Antibody Fv variants against a bacterial lipoyl-binding domain-containing protein

The target is a bacterial lipoyl-binding domain-containing protein: MSVKVKSEVVGSVWKCECETGQTVGEGDVLFIIESMKMEIPVEATHAGTVSEVLVKEGESIAEGQLLAVVDPA

Starting design, numbered sequentially along each chain: VH: EVQLVQSGAEVKKPGESLKISCKGSGYTSTNANVGWVRQMPGKGLEWMGIISTTNSFTRYSPSFQGQVTISADKSITTAYLQWSSLKASDTAMYYCARNEEEGDKEILHWGQGTLVTVSS VL: DIVMTQTPLSSPVTLGQPASISCRSSQSVVTKDGDDNLYWLQQRPGQPPRLLIYEASNRASGVPDRFSGSGAGTDFTLKISRVEAEDVGVYYCMQLLKLPWTFGGGTKVEIK

Modelled complex:
């Protein structure tokens, strides 16, 4: 069952730390969102393989926006 | 000019509930983060948690997680800090600090503080 | 967590003489725009904190020019060129780039 990785905040993608096909562990940082001068990490909630990356660095992000999909191990 | 006005001093007993407020005015943006900071008598500054007034994003310091609730009412630009059951160790000065997304170059403003005294 | 370490803990100063306060962060406080997320606060006795310096070196509105901030990377300094009686209080550095917000332990400036 795919896991949807979403932003909790309005902001922009400061850093993208994952790519399609990458194996990730629980707690790995997938994105850094810049929001109101703060850096907010978006972490993997499950180990697995990143199947999609839907945003790129510099992109404006809405609250709840889908950023990536992880297929669990 | 940005101003943060906090609710007045409180004298409470252990076990009582309390909700204190931080009302902002004079800013050009409703998009802000409001942090709550505790200062125990004679001590330094401790971050308790933050709430974004733009969205429901809230984070707590581990030391305060489950001990307090931070909330906000964007329509009147007020943030709140509340306890369901006060302890004597909650006696302290509590400050709000507002960090806004846009506005003048000074991005950080402080309230005047709310003294909370909890004693039997 | 970014740890903010201030020195000295206490700075007794003769009126009209300079004071210098150091703040070291355990990690870089540089924003994506290249600015230092480093703030200096003044807390006079019995009063709330007041912003003195933002982004390492910029004086906040109404702050006298005897206050200056400098530094880069992880090392920052607040200087008071000529201490006045009204400068007595505790000074804090802080960062708000990464949660949790963290503060230095404070430096008490007092007249000797």

All structures and effects on binding come from computed models of the complex, not from measurement.

1. VH A32Y replaces a CDR-H1 alanine that only grazes target Met36. The mutation is predicted to be neutral and is not kept. Tyrosine makes the same marginal contact, which suggests that a larger side chain here is poorly placed to engage the target.

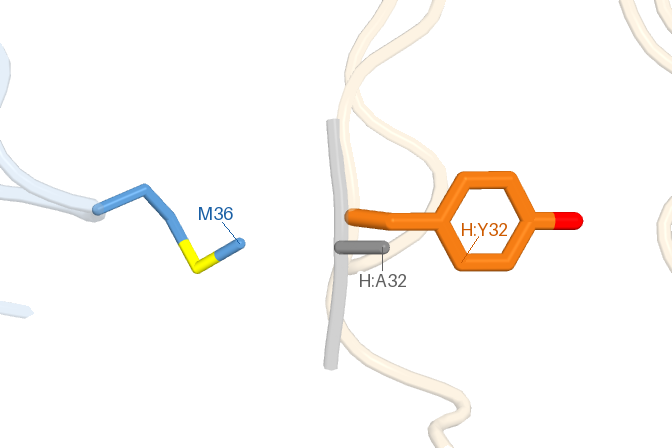
VH A32Y near target Met36, with the old side chain gray, the new one orange and target residues blue. The close-ups each come from a single predicted structure, whose polar contacts are dashed; only those that persist from model to model count as bonds in the text.

2. VH N55F changes a CDR-H2 asparagine that rests against target Glu63. Computed binding stays about level, and Asn55 remains. The phenylalanine finds no consistent partner, so the original contact seems to contribute little.

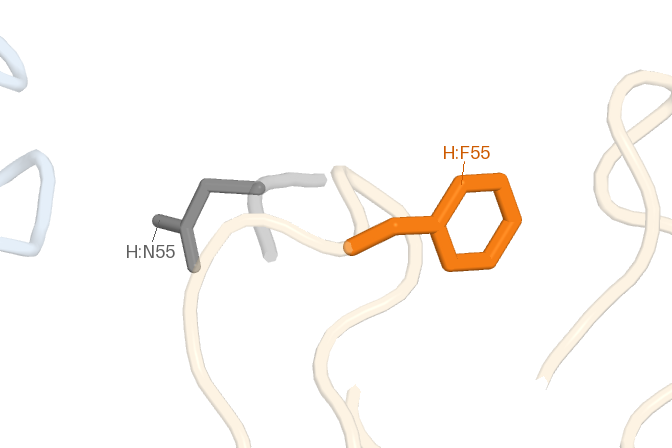
VH N55F, with the old binder superposed on the new pose and no target residue near enough to draw.

3. VL K32R exchanges a CDR-L1 lysine lying against target Trp14 and Glu34. The predicted effect is negligible, and lysine is retained. Arginine keeps both contacts, forms a salt bridge with Glu34 and hydrogen-bonds to target Ser12. Meanwhile VH Asn33 loses contact with target Met36, which may offset these additions.

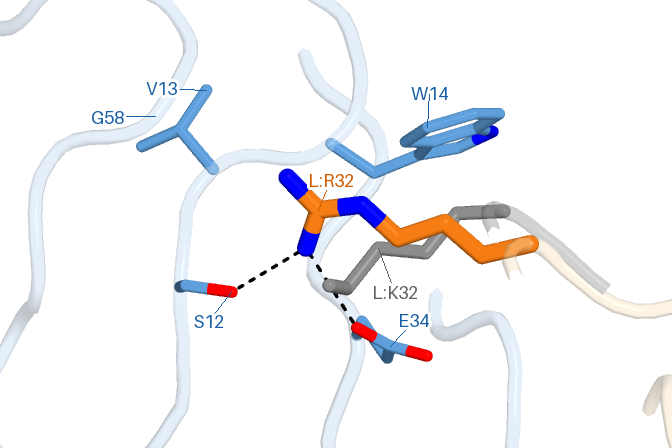
VL K32R with target Ser12, Trp14 and Glu34.

4. VL V30M lengthens a CDR-L1 residue in glancing contact with target Glu39. By the model, the mutant is about as likely to bind as the working design, and it is set aside. Methionine also just brushes Glu39, apparently gaining nothing from its longer reach.

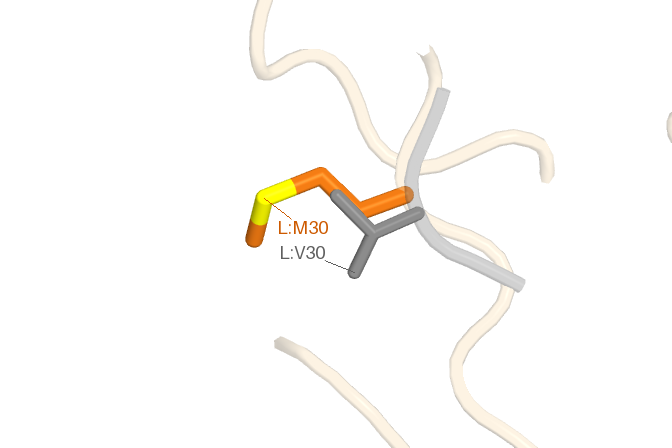
VL V30M, with no target residue close enough to show.

5. VH N33F replaces a CDR-H1 asparagine that touches target Met36 and Met38. Computed binding goes up, and the mutant becomes the working design. Phenylalanine contacts both methionines and also reaches target Val9. An aromatic ring probably suits this nonpolar patch better than an amide, which is costly to bury without hydrogen-bond partners. Changes elsewhere may help: VH Asn55 hydrogen-bonds to target Glu63, VL Asn37 bonds to the backbone of target Lys37, and VL Trp101 meets Met38.

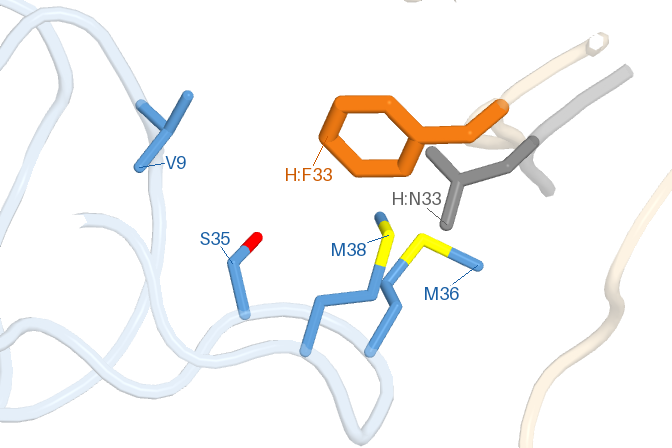
VH N33F with target Val9, Ser35, Met36 and Met38.

6. VL D33E extends a CDR-L1 aspartate that has no persistent contact with the target. The change is predicted to be neutral and is dropped. Glutamate sits near the like charge of target Glu34, and VL Asn37 loses its bond to the target Lys37 backbone. A new hydrogen bond between VL Lys32 and target Ser12 may compensate.

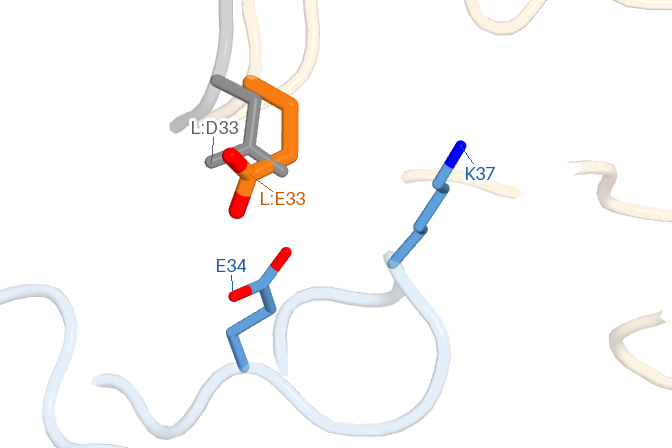
VL D33E with target Glu34 and Lys37.

7. VL K32H puts histidine in place of the lysine beside target Trp14 and Glu34. Computed binding hardly moves, so the working design stands. Histidine touches both residues and hydrogen-bonds to Glu34. Lysine, arginine and histidine can each lie against an aromatic ring while offering a polar group to an acid, which may explain their similar performance.

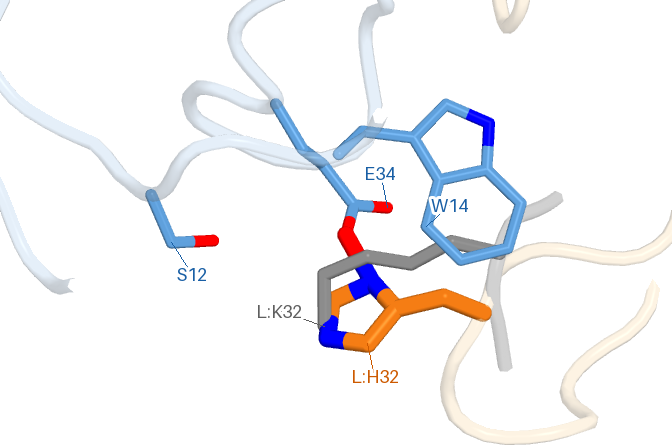
VL K32H with target Ser12, Trp14 and Glu34.

8. VL L96I alters a CDR-L3 leucine in contact with target Met38. The mutation is predicted neither to stabilize nor to destabilize the complex, and leucine stays. Isoleucine only skims Met38, and the bond from VL Asn37 to the target Lys37 backbone disappears. Neither interaction appears decisive in this setting.

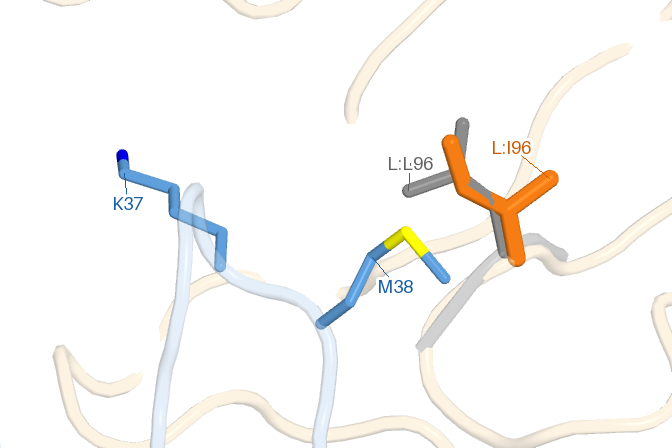
VL L96I with target Lys37 and Met38.

9. VH N31Y replaces a CDR-H1 asparagine that lies against target Met36. The predicted effect is positive, and the mutation joins N33F in the working design. Tyrosine keeps the Met36 contact, leans on target Val10 and hydrogen-bonds to its backbone. The gain plausibly comes from a ring that covers nonpolar surface while carrying a hydroxyl. CDR-H2 contacts also shift: VH Thr54 and Ser56 hydrogen-bond to target Glu63, while VH Asn55 releases Glu63 and the backbone of target Glu8.

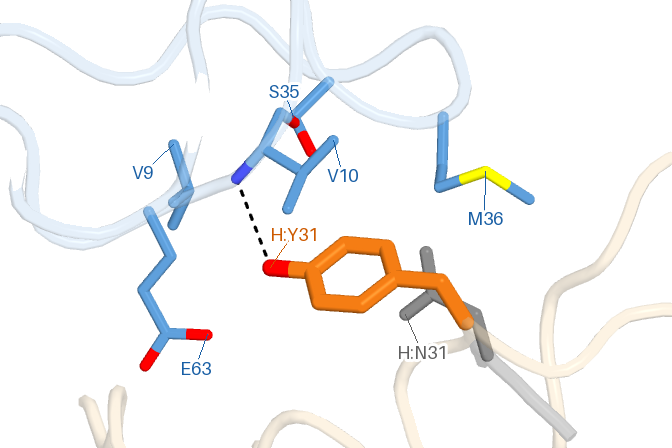
VH N31Y with target Val9, Val10, Ser35, Met36 and Glu63.

10. VL L96W enlarges the CDR-L3 leucine, which in the current working design touches target Lys37. Computed binding is essentially unchanged, and the mutation is not adopted. Tryptophan contacts target Met38 instead. VH Asn99 and VL Asn37 lose their hydrogen bonds to the target backbone at Met36 and Lys37, and VH Ser56 fits less closely against target Glu63. The larger ring seems merely to trade one set of contacts for another.

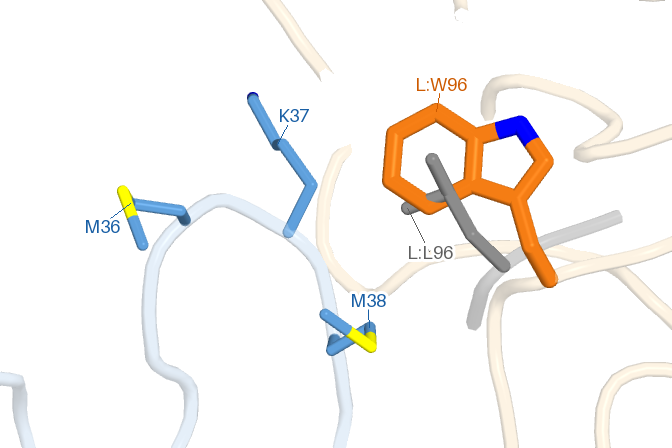
VL L96W with target Met36, Lys37 and Met38.

11. VH I50Y changes a CDR-H2 isoleucine seated against target Met38. The mutation is predicted to be strongly deleterious and is rejected. Tyrosine loses Met38 and makes only slight contact with target Ile40. VH Phe33 parts from target Ser35, and VH Asn55 takes over target Glu63 from VH Ser56. The site probably fits a compact aliphatic side chain and cannot accommodate a long ring with a polar tip.

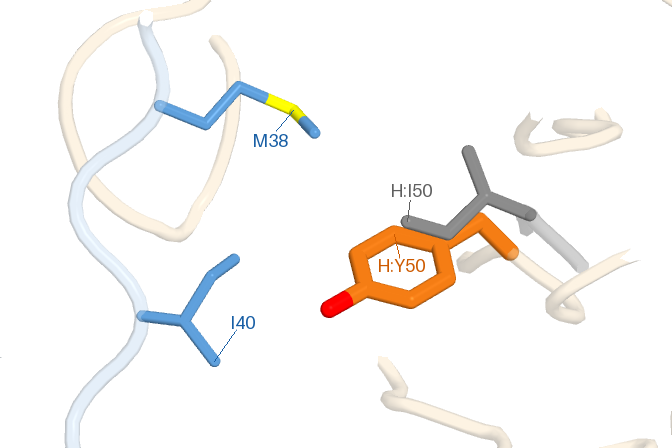
VH I50Y with target Met38 and Ile40.

12. VH F57L removes a CDR-H2 ring that spans target Glu8, Val9 and Ile40. This mutant is less likely to bind, by the model, so Phe57 stays. Leucine retains only Glu8, apparently being too small to cover the two nonpolar residues. Among other shifts, VH Tyr31 loses its bond to the target Val10 backbone and VH Phe33 loses target Ser35.

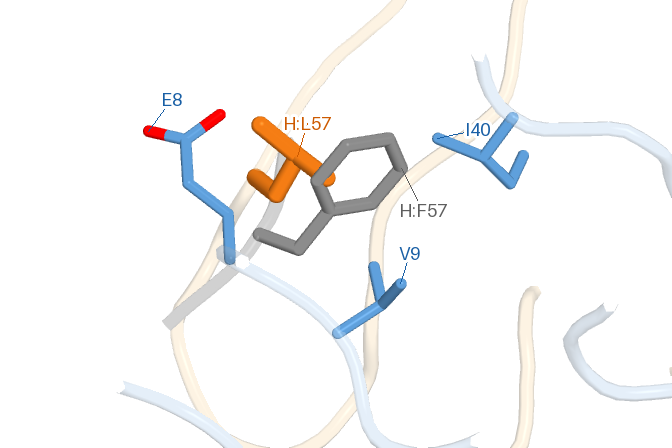
VH F57L with target Glu8, Val9 and Ile40.

13. VH N99L replaces a CDR-H3 asparagine that hydrogen-bonds to the backbone of target Met36. The mutation is predicted to stabilize the complex and is carried forward. Leucine gives up that bond but nestles against target Met36 and Met38, suggesting that nonpolar contact is worth more here. In addition, VH Glu106 meets Met36, VL Thr31 meets target Lys37, and VL Lys32 forms a salt bridge with target Glu34.

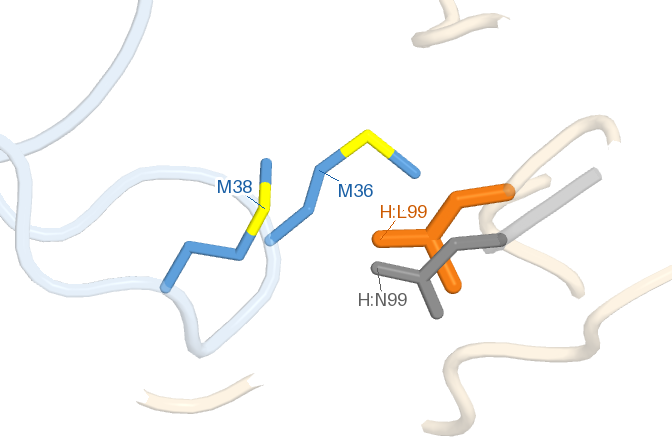
VH N99L with target Met36 and Met38.

14. VH Y31R substitutes arginine for the tyrosine that touches target Val10 and bonds to its backbone. Computed binding goes down, and tyrosine is retained. Arginine leaves Val10, instead hydrogen-bonding to target Ser35 and touching target Met36, while VH Thr54 loses target Glu63. Both asparagine and arginine reach Met36 yet fare worse than tyrosine, so engaging Val10 is the likely advantage at this position.

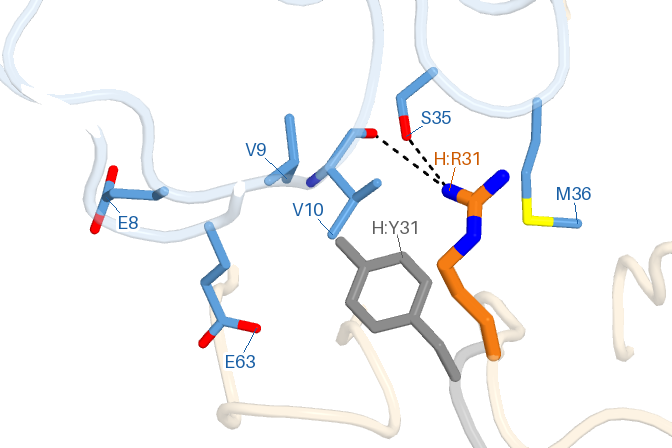
VH Y31R with target Val10, Ser35, Met36 and nearby residues.

15. VH E106I removes the charge from a CDR-H3 residue lying along target Met36 and Lys37. The predicted effect is neutral, and glutamate stays. Isoleucine holds the same contacts, suggesting that the charge is not essential. VH Ala32 gains contact with Met36, and VH Asp104 and VL Glu55 make new contacts with Lys37; why these bring no benefit is unclear.

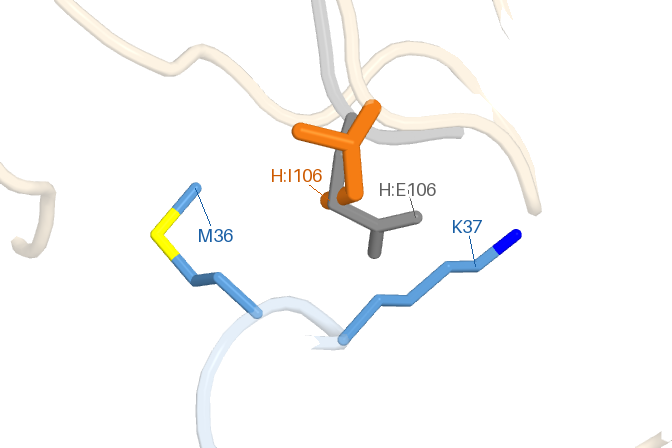
VH E106I with target Met36 and Lys37.

16. VH T58I changes a CDR-H2 threonine with no lasting target contact. The model finds the mutant about equally likely to bind, and it is not kept. Isoleucine is likewise unengaged, which probably accounts for the result, although both neighbors in the chain contact the target.

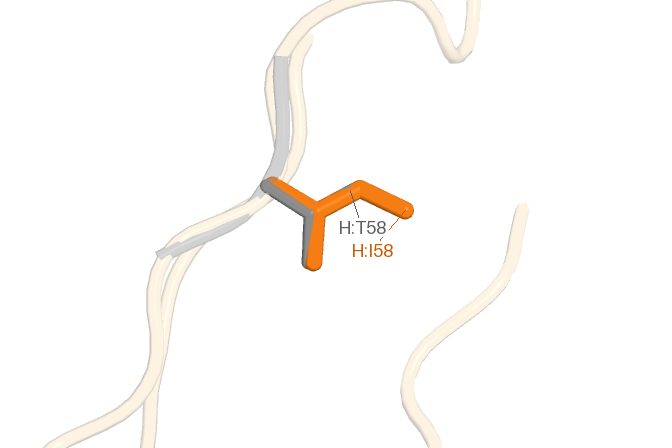
VH T58I, with no target residue within drawing range.

17. VL K32R is made again, now in a working design whose lysine both touches target Trp14 and forms a salt bridge with target Glu34. Computed binding holds steady, and lysine remains. Arginine preserves these interactions and adds a hydrogen bond to target Ser12. That bond seems to be worth little, perhaps because water satisfies the serine equally well.

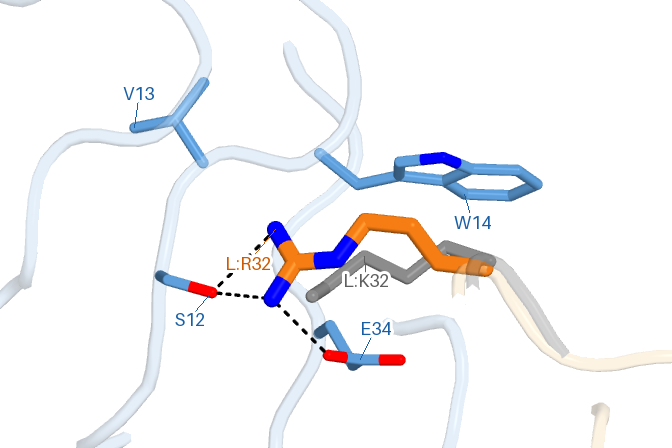
VL K32R with target Ser12, Val13, Trp14 and Glu34.

18. VL D36S replaces a CDR-L1 aspartate that makes no regular contact with the target. The mutation is predicted to be neutral and is left out. Serine finds no partner either, so the charge at this position appears to matter little.

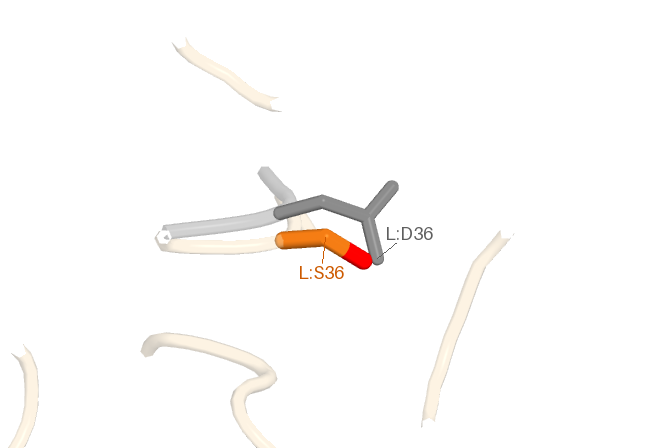
VL D36S, with no target residue near enough to appear.

The best design overall carries VH N31Y/N33F/N99L. Its interface is modelled with confidence, and its computed binding is far above that of the starting design.

Final design: VH: EVQLVQSGAEVKKPGESLKISCKGSGYTSTYAFVGWVRQMPGKGLEWMGIISTTNSFTRYSPSFQGQVTISADKSITTAYLQWSSLKASDTAMYYCARLEEEGDKEILHWGQGTLVTVSS VL: DIVMTQTPLSSPVTLGQPASISCRSSQSVVTKDGDDNLYWLQQRPGQPPRLLIYEASNRASGVPDRFSGSGAGTDFTLKISRVEAEDVGVYYCMQLLKLPWTFGGGTKVEIK

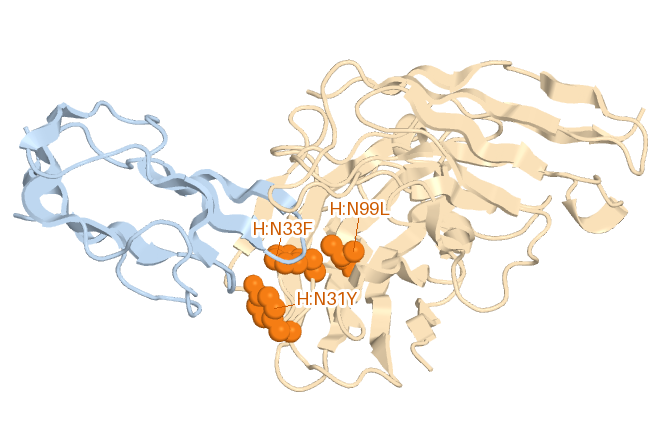
The final complex, with the target pale blue, the binder pale orange and side chains that differ from the start as orange spheres.

The predictions favor a binder that surrounds target Met36 and Met38, and the adjoining Val9, Val10 and Ile40, with well-fitted nonpolar side chains. VH supplies most of them: phenylalanine at 33 and leucine at 99 against both methionines, a compact isoleucine at 50 against Met38, and phenylalanine at 57 across Val9 and Ile40. At VH 31 they favor tyrosine, which both covers Val10 and hydrogen-bonds to its backbone. VL Trp101 adds further cover for Met38.

Polar contacts border this patch in the final model. VH Thr54 and Ser56 hydrogen-bond to target Glu63, and VH Arg59 pairs with target Glu8. VL Asp33 and Asp35 form salt bridges with target Lys37, and VL Leu97 bonds backbone to backbone with target Glu39. VL position 32 accepts lysine, arginine or histidine beside target Trp14 and Glu34.

The predictions disfavor a bulky tyrosine at VH 50 most strongly, and also shrinking VH Phe57 to leucine or replacing VH Tyr31 with arginine. They give little reward for an extra hydrogen bond at the rim, or for changing residues that scarcely reach the target.